Design review of a nanobody against a STAS domain protein

The starting design was a 124-residue nanobody that sat across a largely helical face of its target, a STAS domain-containing protein from Hymenobacteraceae. All structures and binding changes here are computational predictions, not observations.

Target: MEILTQVTNAGLLVSLKGALDIHSNETVRQQLSIVFQRNTRFLLLDFSGVTEASPAGLRNLLPYVQQIQEQRKELVIFNLKDNIQELITTSGFDSLVTMVDSLETAIKYVNKRNLTKK

Starting design: EVQLVESGGGVVQPGRSLRLSCAASGFTFSESSMHWVRQAPGKGLEWIGNINPVGFTSYNPSLKSLVTISRDDSTNTLYLQMNSLRAEDTAIYYCAKFEFSFDGPDLPYQSGYWGKGTLVTVSS

In silico complex, binder last:
């Protein structure tokens, strides 16, 4: 699992590459915990490089997703392969994140949220 | 309390279309991902698809060309449009709100809220 970050006007863009499974635990613990603490309202997770995902890999994200929710930040995920999208939806993980189809749609969502936030 | 009530089921001829509804209450519907699942007689649960709060849909690949999921947040209603119905589409159709479990087993269709279902019978 490799993680790259880029600051954008819409939020922090986080690009994931590799497998999100039991073997990604160390990368998640060390790198995503720091990324998810960045001072940004939106984290935009690009899954285009994610080749595999498992329930164990998703469970490893839960503490950090909860931190995002507690801080009133939003996690937006996109560019998922169909099998990973199905896993996220059928497991109920999609209740914790906002899923859209592309970066363009993620940016439109962020812009809409910024206009409706008091 | 979360409540989900499906309607619109019944007997329908092969090749016809049918639209199911799910009335939701007891939670903020406009902020929730909602799912459709079916169970044919003597078979296991088959996930149909979902729609999230922003209108993004995901579908079971084997059903993608046959179904469309939509929502109306002003009436707290989830819809399933089914086209070109076949006898194999005979099933109980459920709407559901899934929840991700911290400590649960890694199983599909884990804990959540389900309606009682509506029966669709495709019969000539």

Numbering runs sequentially along each chain, not by an antibody scheme. Edited residues are always the binder's, and their contact partners are the target's.

The binder's CDR2 lay along the target's T98 to D101 loop, while its S33 and N50 hydrogen-bonded to target D94. Framework W47 covered target E86, T89 and T90, and CDR3 reached from T90 across to the helix bearing R59 and L62. Each round was compared with the reference, the best design up to that point.

Round 1 made F100R, replacing a CDR3 ring that sat among target L58, R59, L62, S91, G92, F93 and L96. Predicted binding trailed that of the reference. The arginine only grazed G92 and S95, probably because a charged side chain suits this largely nonpolar patch poorly.

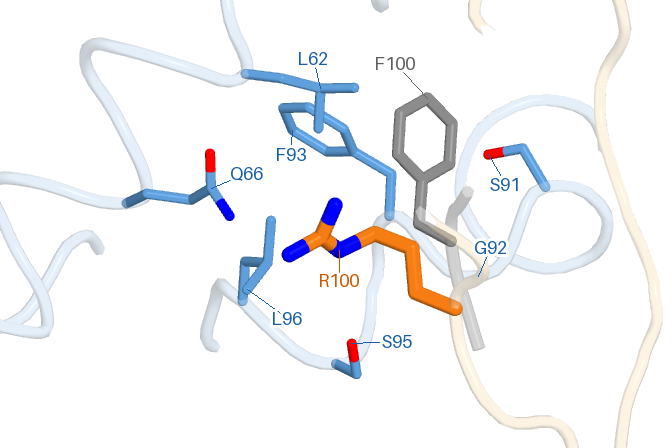
F100R near target L62, G92, S95 and L96, with the old side chain gray, the new one orange and target residues blue. In every panel, a dashed line is a polar contact in that particular model; the text goes by what most predictions agree on, which may be fewer bonds.

Round 2 made N52Y+D106Q. In CDR2, N52 had hydrogen-bonded to the backbone of target M99; in CDR3, D106 had touched P55 and formed a salt bridge with R59. The pair was predicted to destabilize the complex greatly. No reliable pose emerged, and the two effects could not be separated.

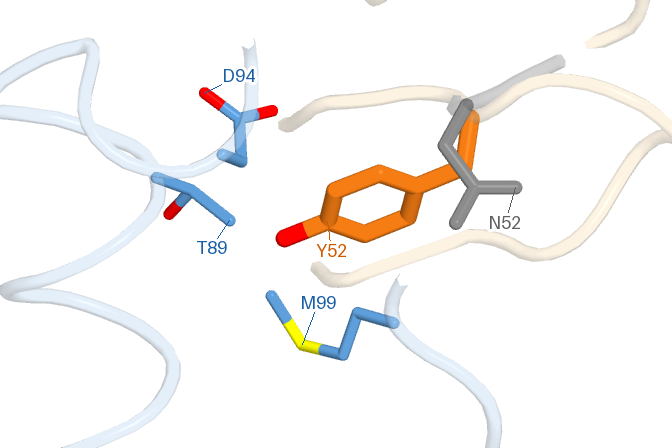
N52Y laid onto the earlier pose, beside target T89, D94 and M99.

Round 3 made F56P in CDR2, where the ring had rested against target Q85, M99, V100 and D101. It rendered the binder far less potent in the prediction. The variant could not be placed with confidence; proline presumably removed a broad contact surface and may also have distorted the loop.

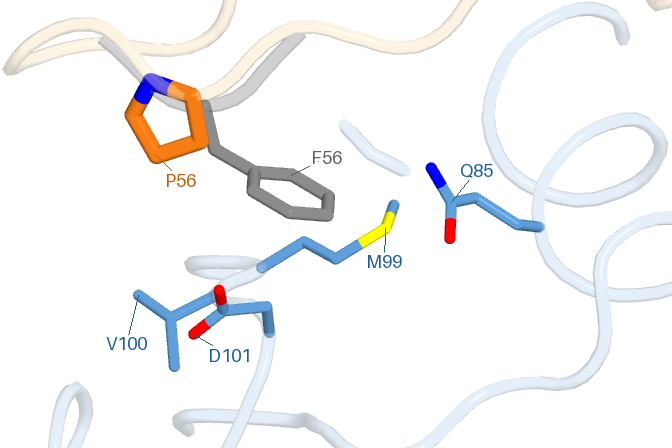
F56P laid onto the earlier pose, beside target Q85, M99, V100 and D101.

Round 4 made F102P+Y109L in CDR3. F102 had touched target L62 and Q66, and binder Y109 had lain against T90, their backbones hydrogen-bonded. Predicted binding surpassed that of the reference, and both edits were kept. L109 preserved the T90 contacts, P102 only brushed R59 and L62, and binder P105 gained contact with P55 and L58. The loop may have settled more favorably, though neither edit could be credited alone.

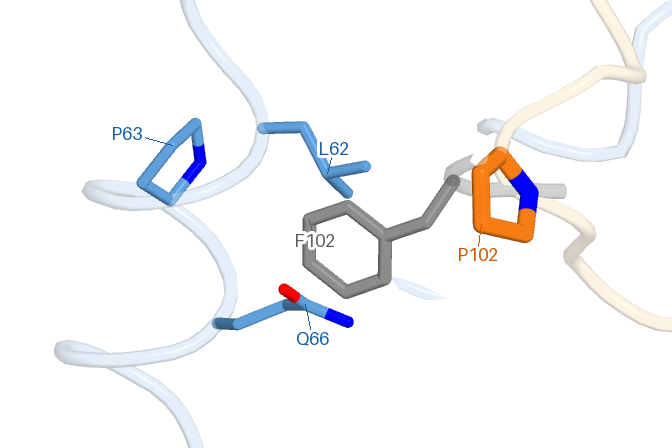
F102P beside target L62, P63 and Q66.

Round 5 made N52D, altering the amide bonded to the target's M99 backbone. The computed outcome was a greatly destabilized complex, with no dependable pose. Aspartate is similar in size but charged and unable to donate a hydrogen bond, which suggests that donation mattered here.

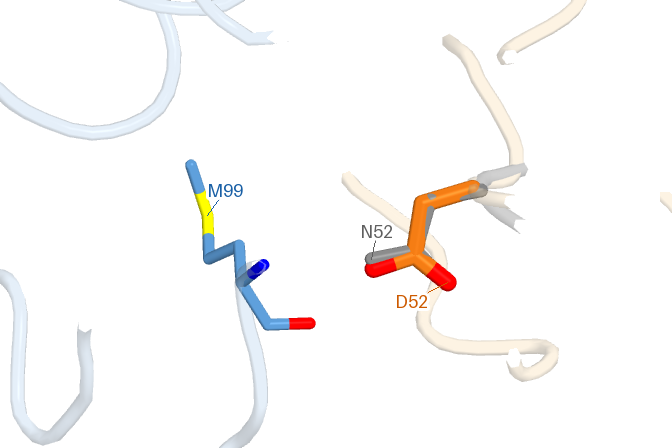
N52D laid onto the earlier pose, beside target M99.

Round 6 made N52M at the same M99 contact. It left the binder less potent, as modelled. Methionine lay against target T98 and M99 without the hydrogen bond, so nonpolar contact apparently could not replace that bond.

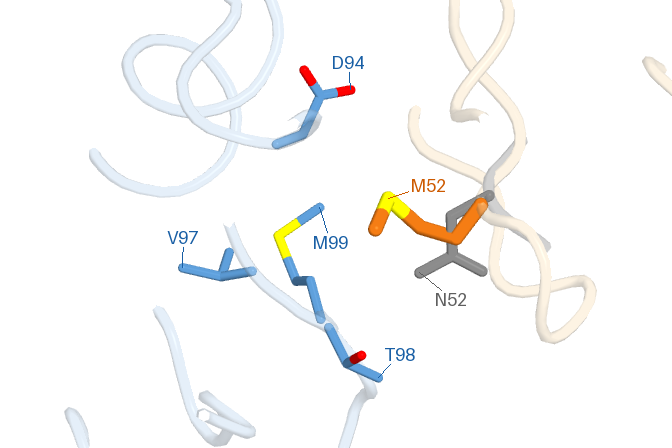
N52M among target D94, V97, T98 and M99.

Round 7 made P53H at a CDR2 position with no lasting target contact. The variant's predicted binding exceeded the reference's, and it became the new reference. Histidine rested on target T98, plausibly extending CDR2's hold on that loop.

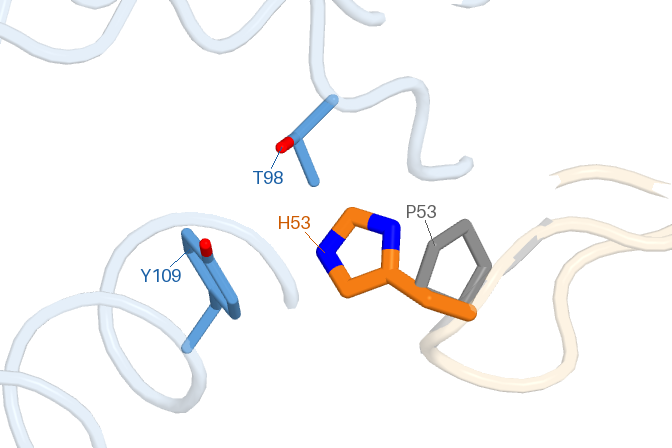
P53H beside target T98 and Y109.

Round 8 made G104Y+D106Q in CDR3. G104 had skimmed target S91, and D106 had paired with R59. Computed stability was about unchanged, and the reference stood. Y104 found no steady partner and Q106 only grazed P55, suggesting that the salt bridge was dispensable.

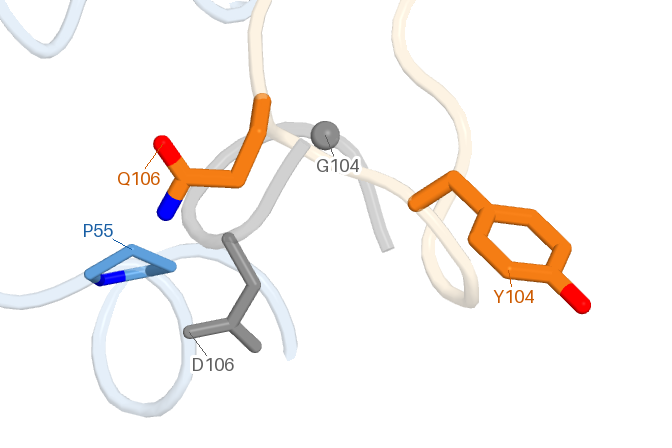
G104Y+D106Q near target P55, with the old binder laid onto the new pose.

Round 9 made F100Y+P102E. F100 had contacted target L62 and L96, while P102 had brushed R59 and L62. The pair made the binder neither clearly more nor less potent in the prediction and was set aside. Y100 kept the ring's contacts, reached Q66 and hydrogen-bonded through its backbone to S95; E102 stayed peripheral. The contacts did not explain why these additions brought no gain.

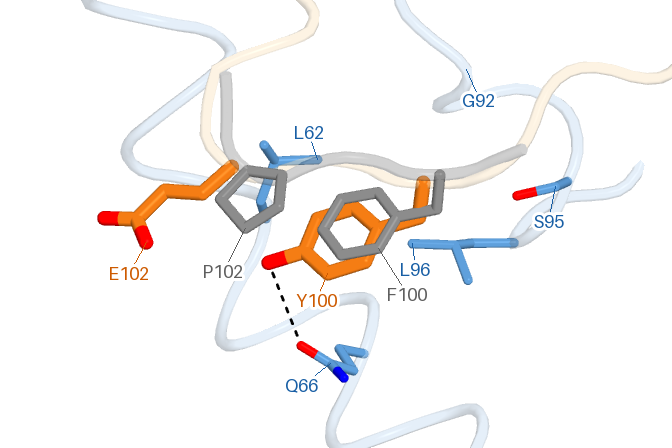
F100Y+P102E near target L62, Q66, S95 and L96.

Round 10 made H53Q, replacing the ring that rested on target T98. Predicted binding resembled that of the reference, so histidine stayed. Glutamine hydrogen-bonded to T98, apparently an equally useful way to engage it.

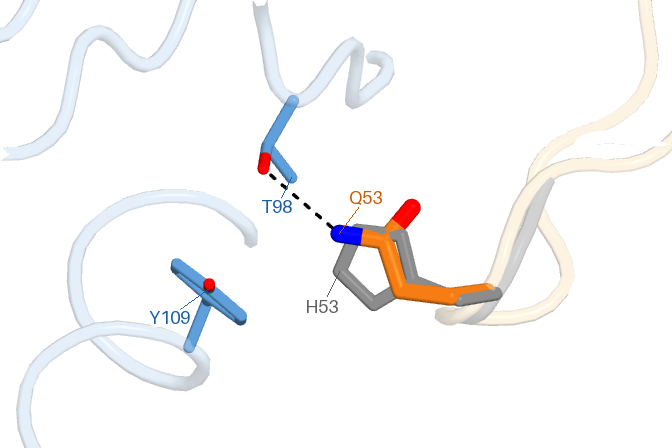
H53Q beside target T98 and Y109.

Round 11 made S58T+F100Y. In CDR2, S58 had hydrogen-bonded to target Q85, while F100 had touched L62 and L96. The pair was predicted to stabilize the complex and was carried forward. T58 kept its bond and pressed against Q85 and T89. Y100 bonded to the R59 backbone and nestled among L62, S91, G92, F93 and L96, although binder D106 lost its salt bridge. The added methyl and hydroxyl may both have improved the fit, but neither was tested alone.

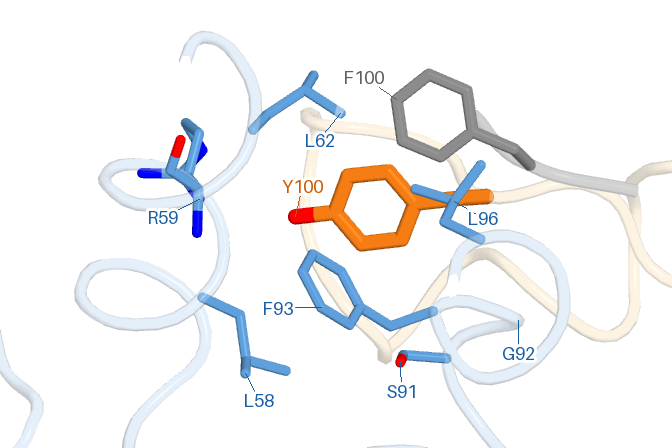
F100Y among target R59, L62, S91, G92, F93 and L96.

Round 12 made P102A+P105Q. P102 by then lay against target R59 and L62, its backbone bonded to R59, and P105 touched P55. Predicted potency was about the same, and neither edit was kept. A102 retained only the backbone bond and Q105 had no steady contact, so the proline rings' contacts probably contributed little.

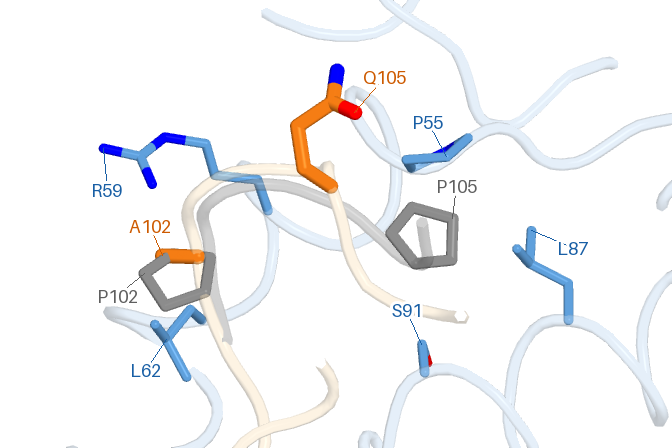
P102A+P105Q near target P55, R59 and L62.

Round 13 made E31Y in CDR1, where glutamate had formed a salt bridge with target R113. Modelled binding was similar to that of the reference, which stayed. Tyrosine made no lasting contact, implying that this bridge also added little.

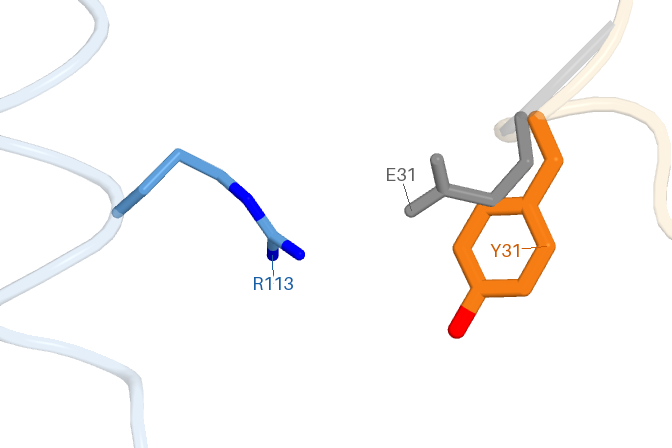
E31Y beside target R113.

Round 14 made N52L+P105H, changing the residues that met the target's M99 backbone and P55, respectively. The predicted result was a much less stable complex, without a trustworthy pose. Leucine's inability to make the M99 bond would fit the earlier N52 results, though P105H may have contributed.

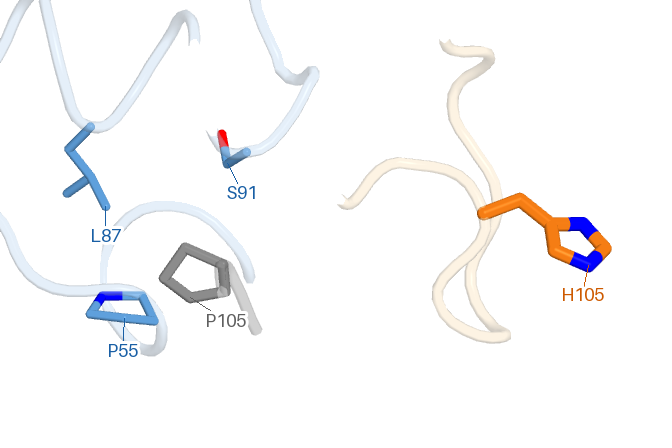
P105H laid onto the earlier pose, near target P55, L87 and S91.

Round 15 made G104W, where glycine had only brushed target R59. It rendered the binder more potent in the prediction and was kept. Tryptophan spread across P55, L87, T90 and S91, and its backbone hydrogen-bonded to R59. The indole probably covered surface that glycine left open. Tyrosine had not done so in round 8, albeit in a different sequence background.

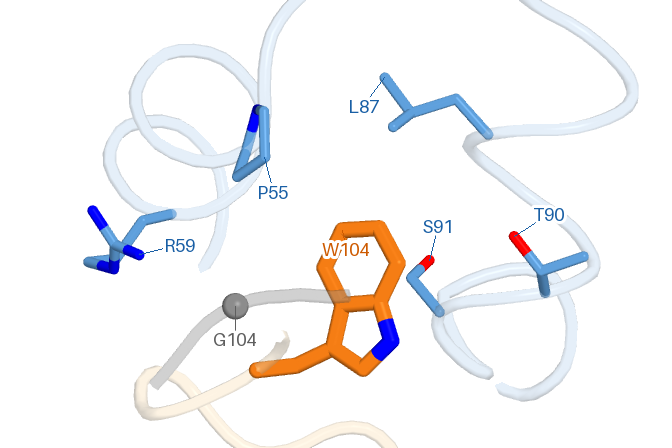
G104W among target P55, R59, L87, T90 and S91.

Round 16 made P102F+W104G, restoring the starting residues. P102 had met target R59 and L62, and W104 had covered P55, L87, T90 and S91. Predicted binding fell far behind that of the reference. F102 touched L62, Q66 and L96, G104 kept only the backbone bond to R59, and binder Y100 lost its own R59 bond. Removing the indole likely cost much, and phenylalanine may also have shifted the loop.

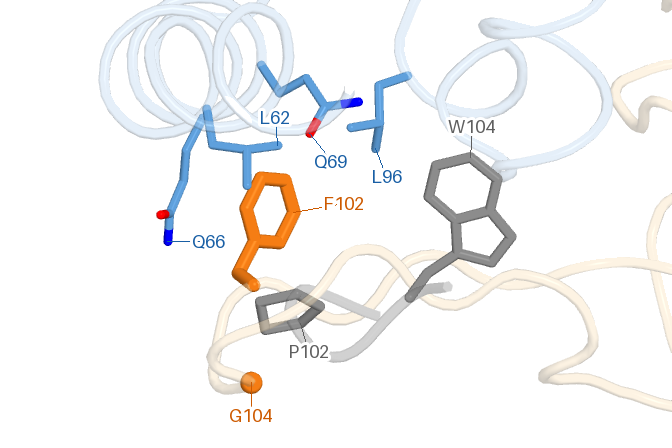
P102F+W104G near target L62, Q66 and L96, with the old binder laid onto the new pose.

Round 17 made T58H, where threonine had bonded to target Q85 and touched T89. The edit was computed to destabilize the complex. Histidine contacted Q85, T89 and M99 but lost the hydrogen bond, and binder S33 lost its bond to D94. The larger ring probably crowded its neighbors.

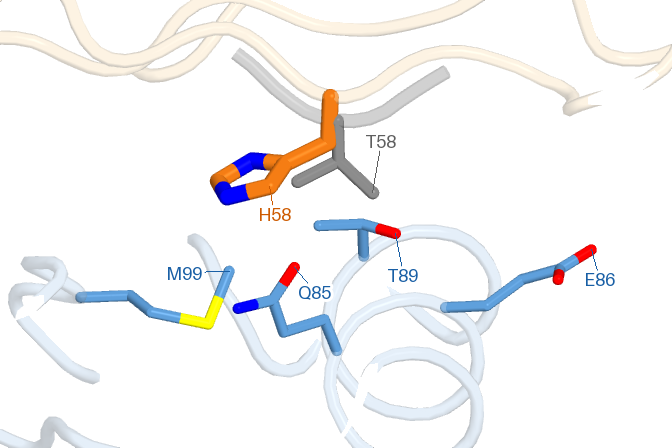
T58H among target Q85, E86, T89 and M99.

Round 18 made F56K+W104N. F56 had covered target Q85 and M99 to D101, and W104 had spanned P55, L87, T90 and S91. Together the edits left the binder far less potent, as modelled, and no credible pose was found. Loss of both aromatic surfaces was the likely cause, in unknown shares.

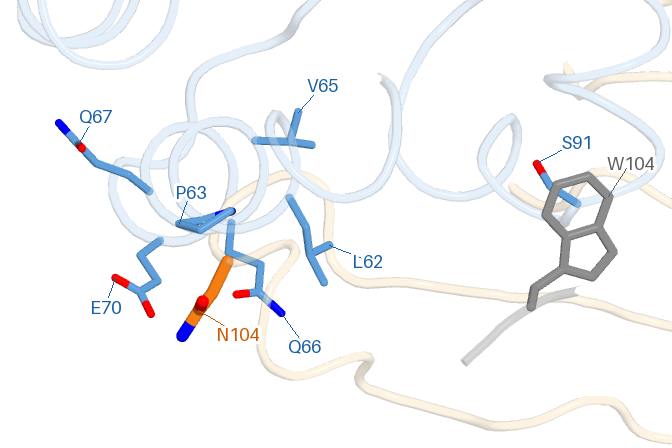
W104N laid onto the earlier pose, with target L62, Q66 and S91 among the residues drawn.

The best design came from round 15 and carried P53H+S58T+F100Y+F102P+G104W+Y109L. Its predicted binding was far better than the starting design's, and its interface was modelled with confidence.

Final design: EVQLVESGGGVVQPGRSLRLSCAASGFTFSESSMHWVRQAPGKGLEWIGNINHVGFTTYNPSLKSLVTISRDDSTNTLYLQMNSLRAEDTAIYYCAKFEYSPDWPDLPLQSGYWGKGTLVTVSS

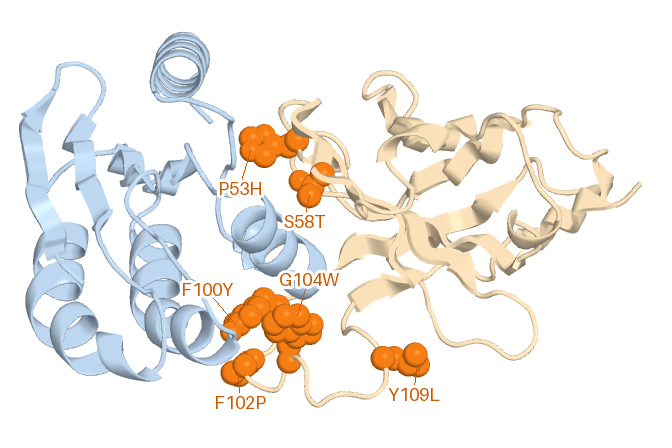
The final complex, with the target pale blue, the binder pale orange and side chains that differ from the start as orange spheres.

The predictions favor a binder that holds the target's T98 to D101 loop and nearby Q85 through CDR2. That means asparagine at binder position 52 for the M99 backbone bond, phenylalanine at 56, histidine or glutamine at 53 to engage T98, and a small hydroxyl side chain at 58. In CDR3 they favor tyrosine or phenylalanine at 100, against target L62 and L96, and tryptophan at 104, over P55, L87, T90 and S91.

The salt bridges from binder positions 31 and 106 appeared optional, and 102 and 105 tolerated some change. The predictions argue against replacing N52, even with aspartate, putting a charge like arginine's at 100 or bulk at 58, and stripping the rings from 56 or 104.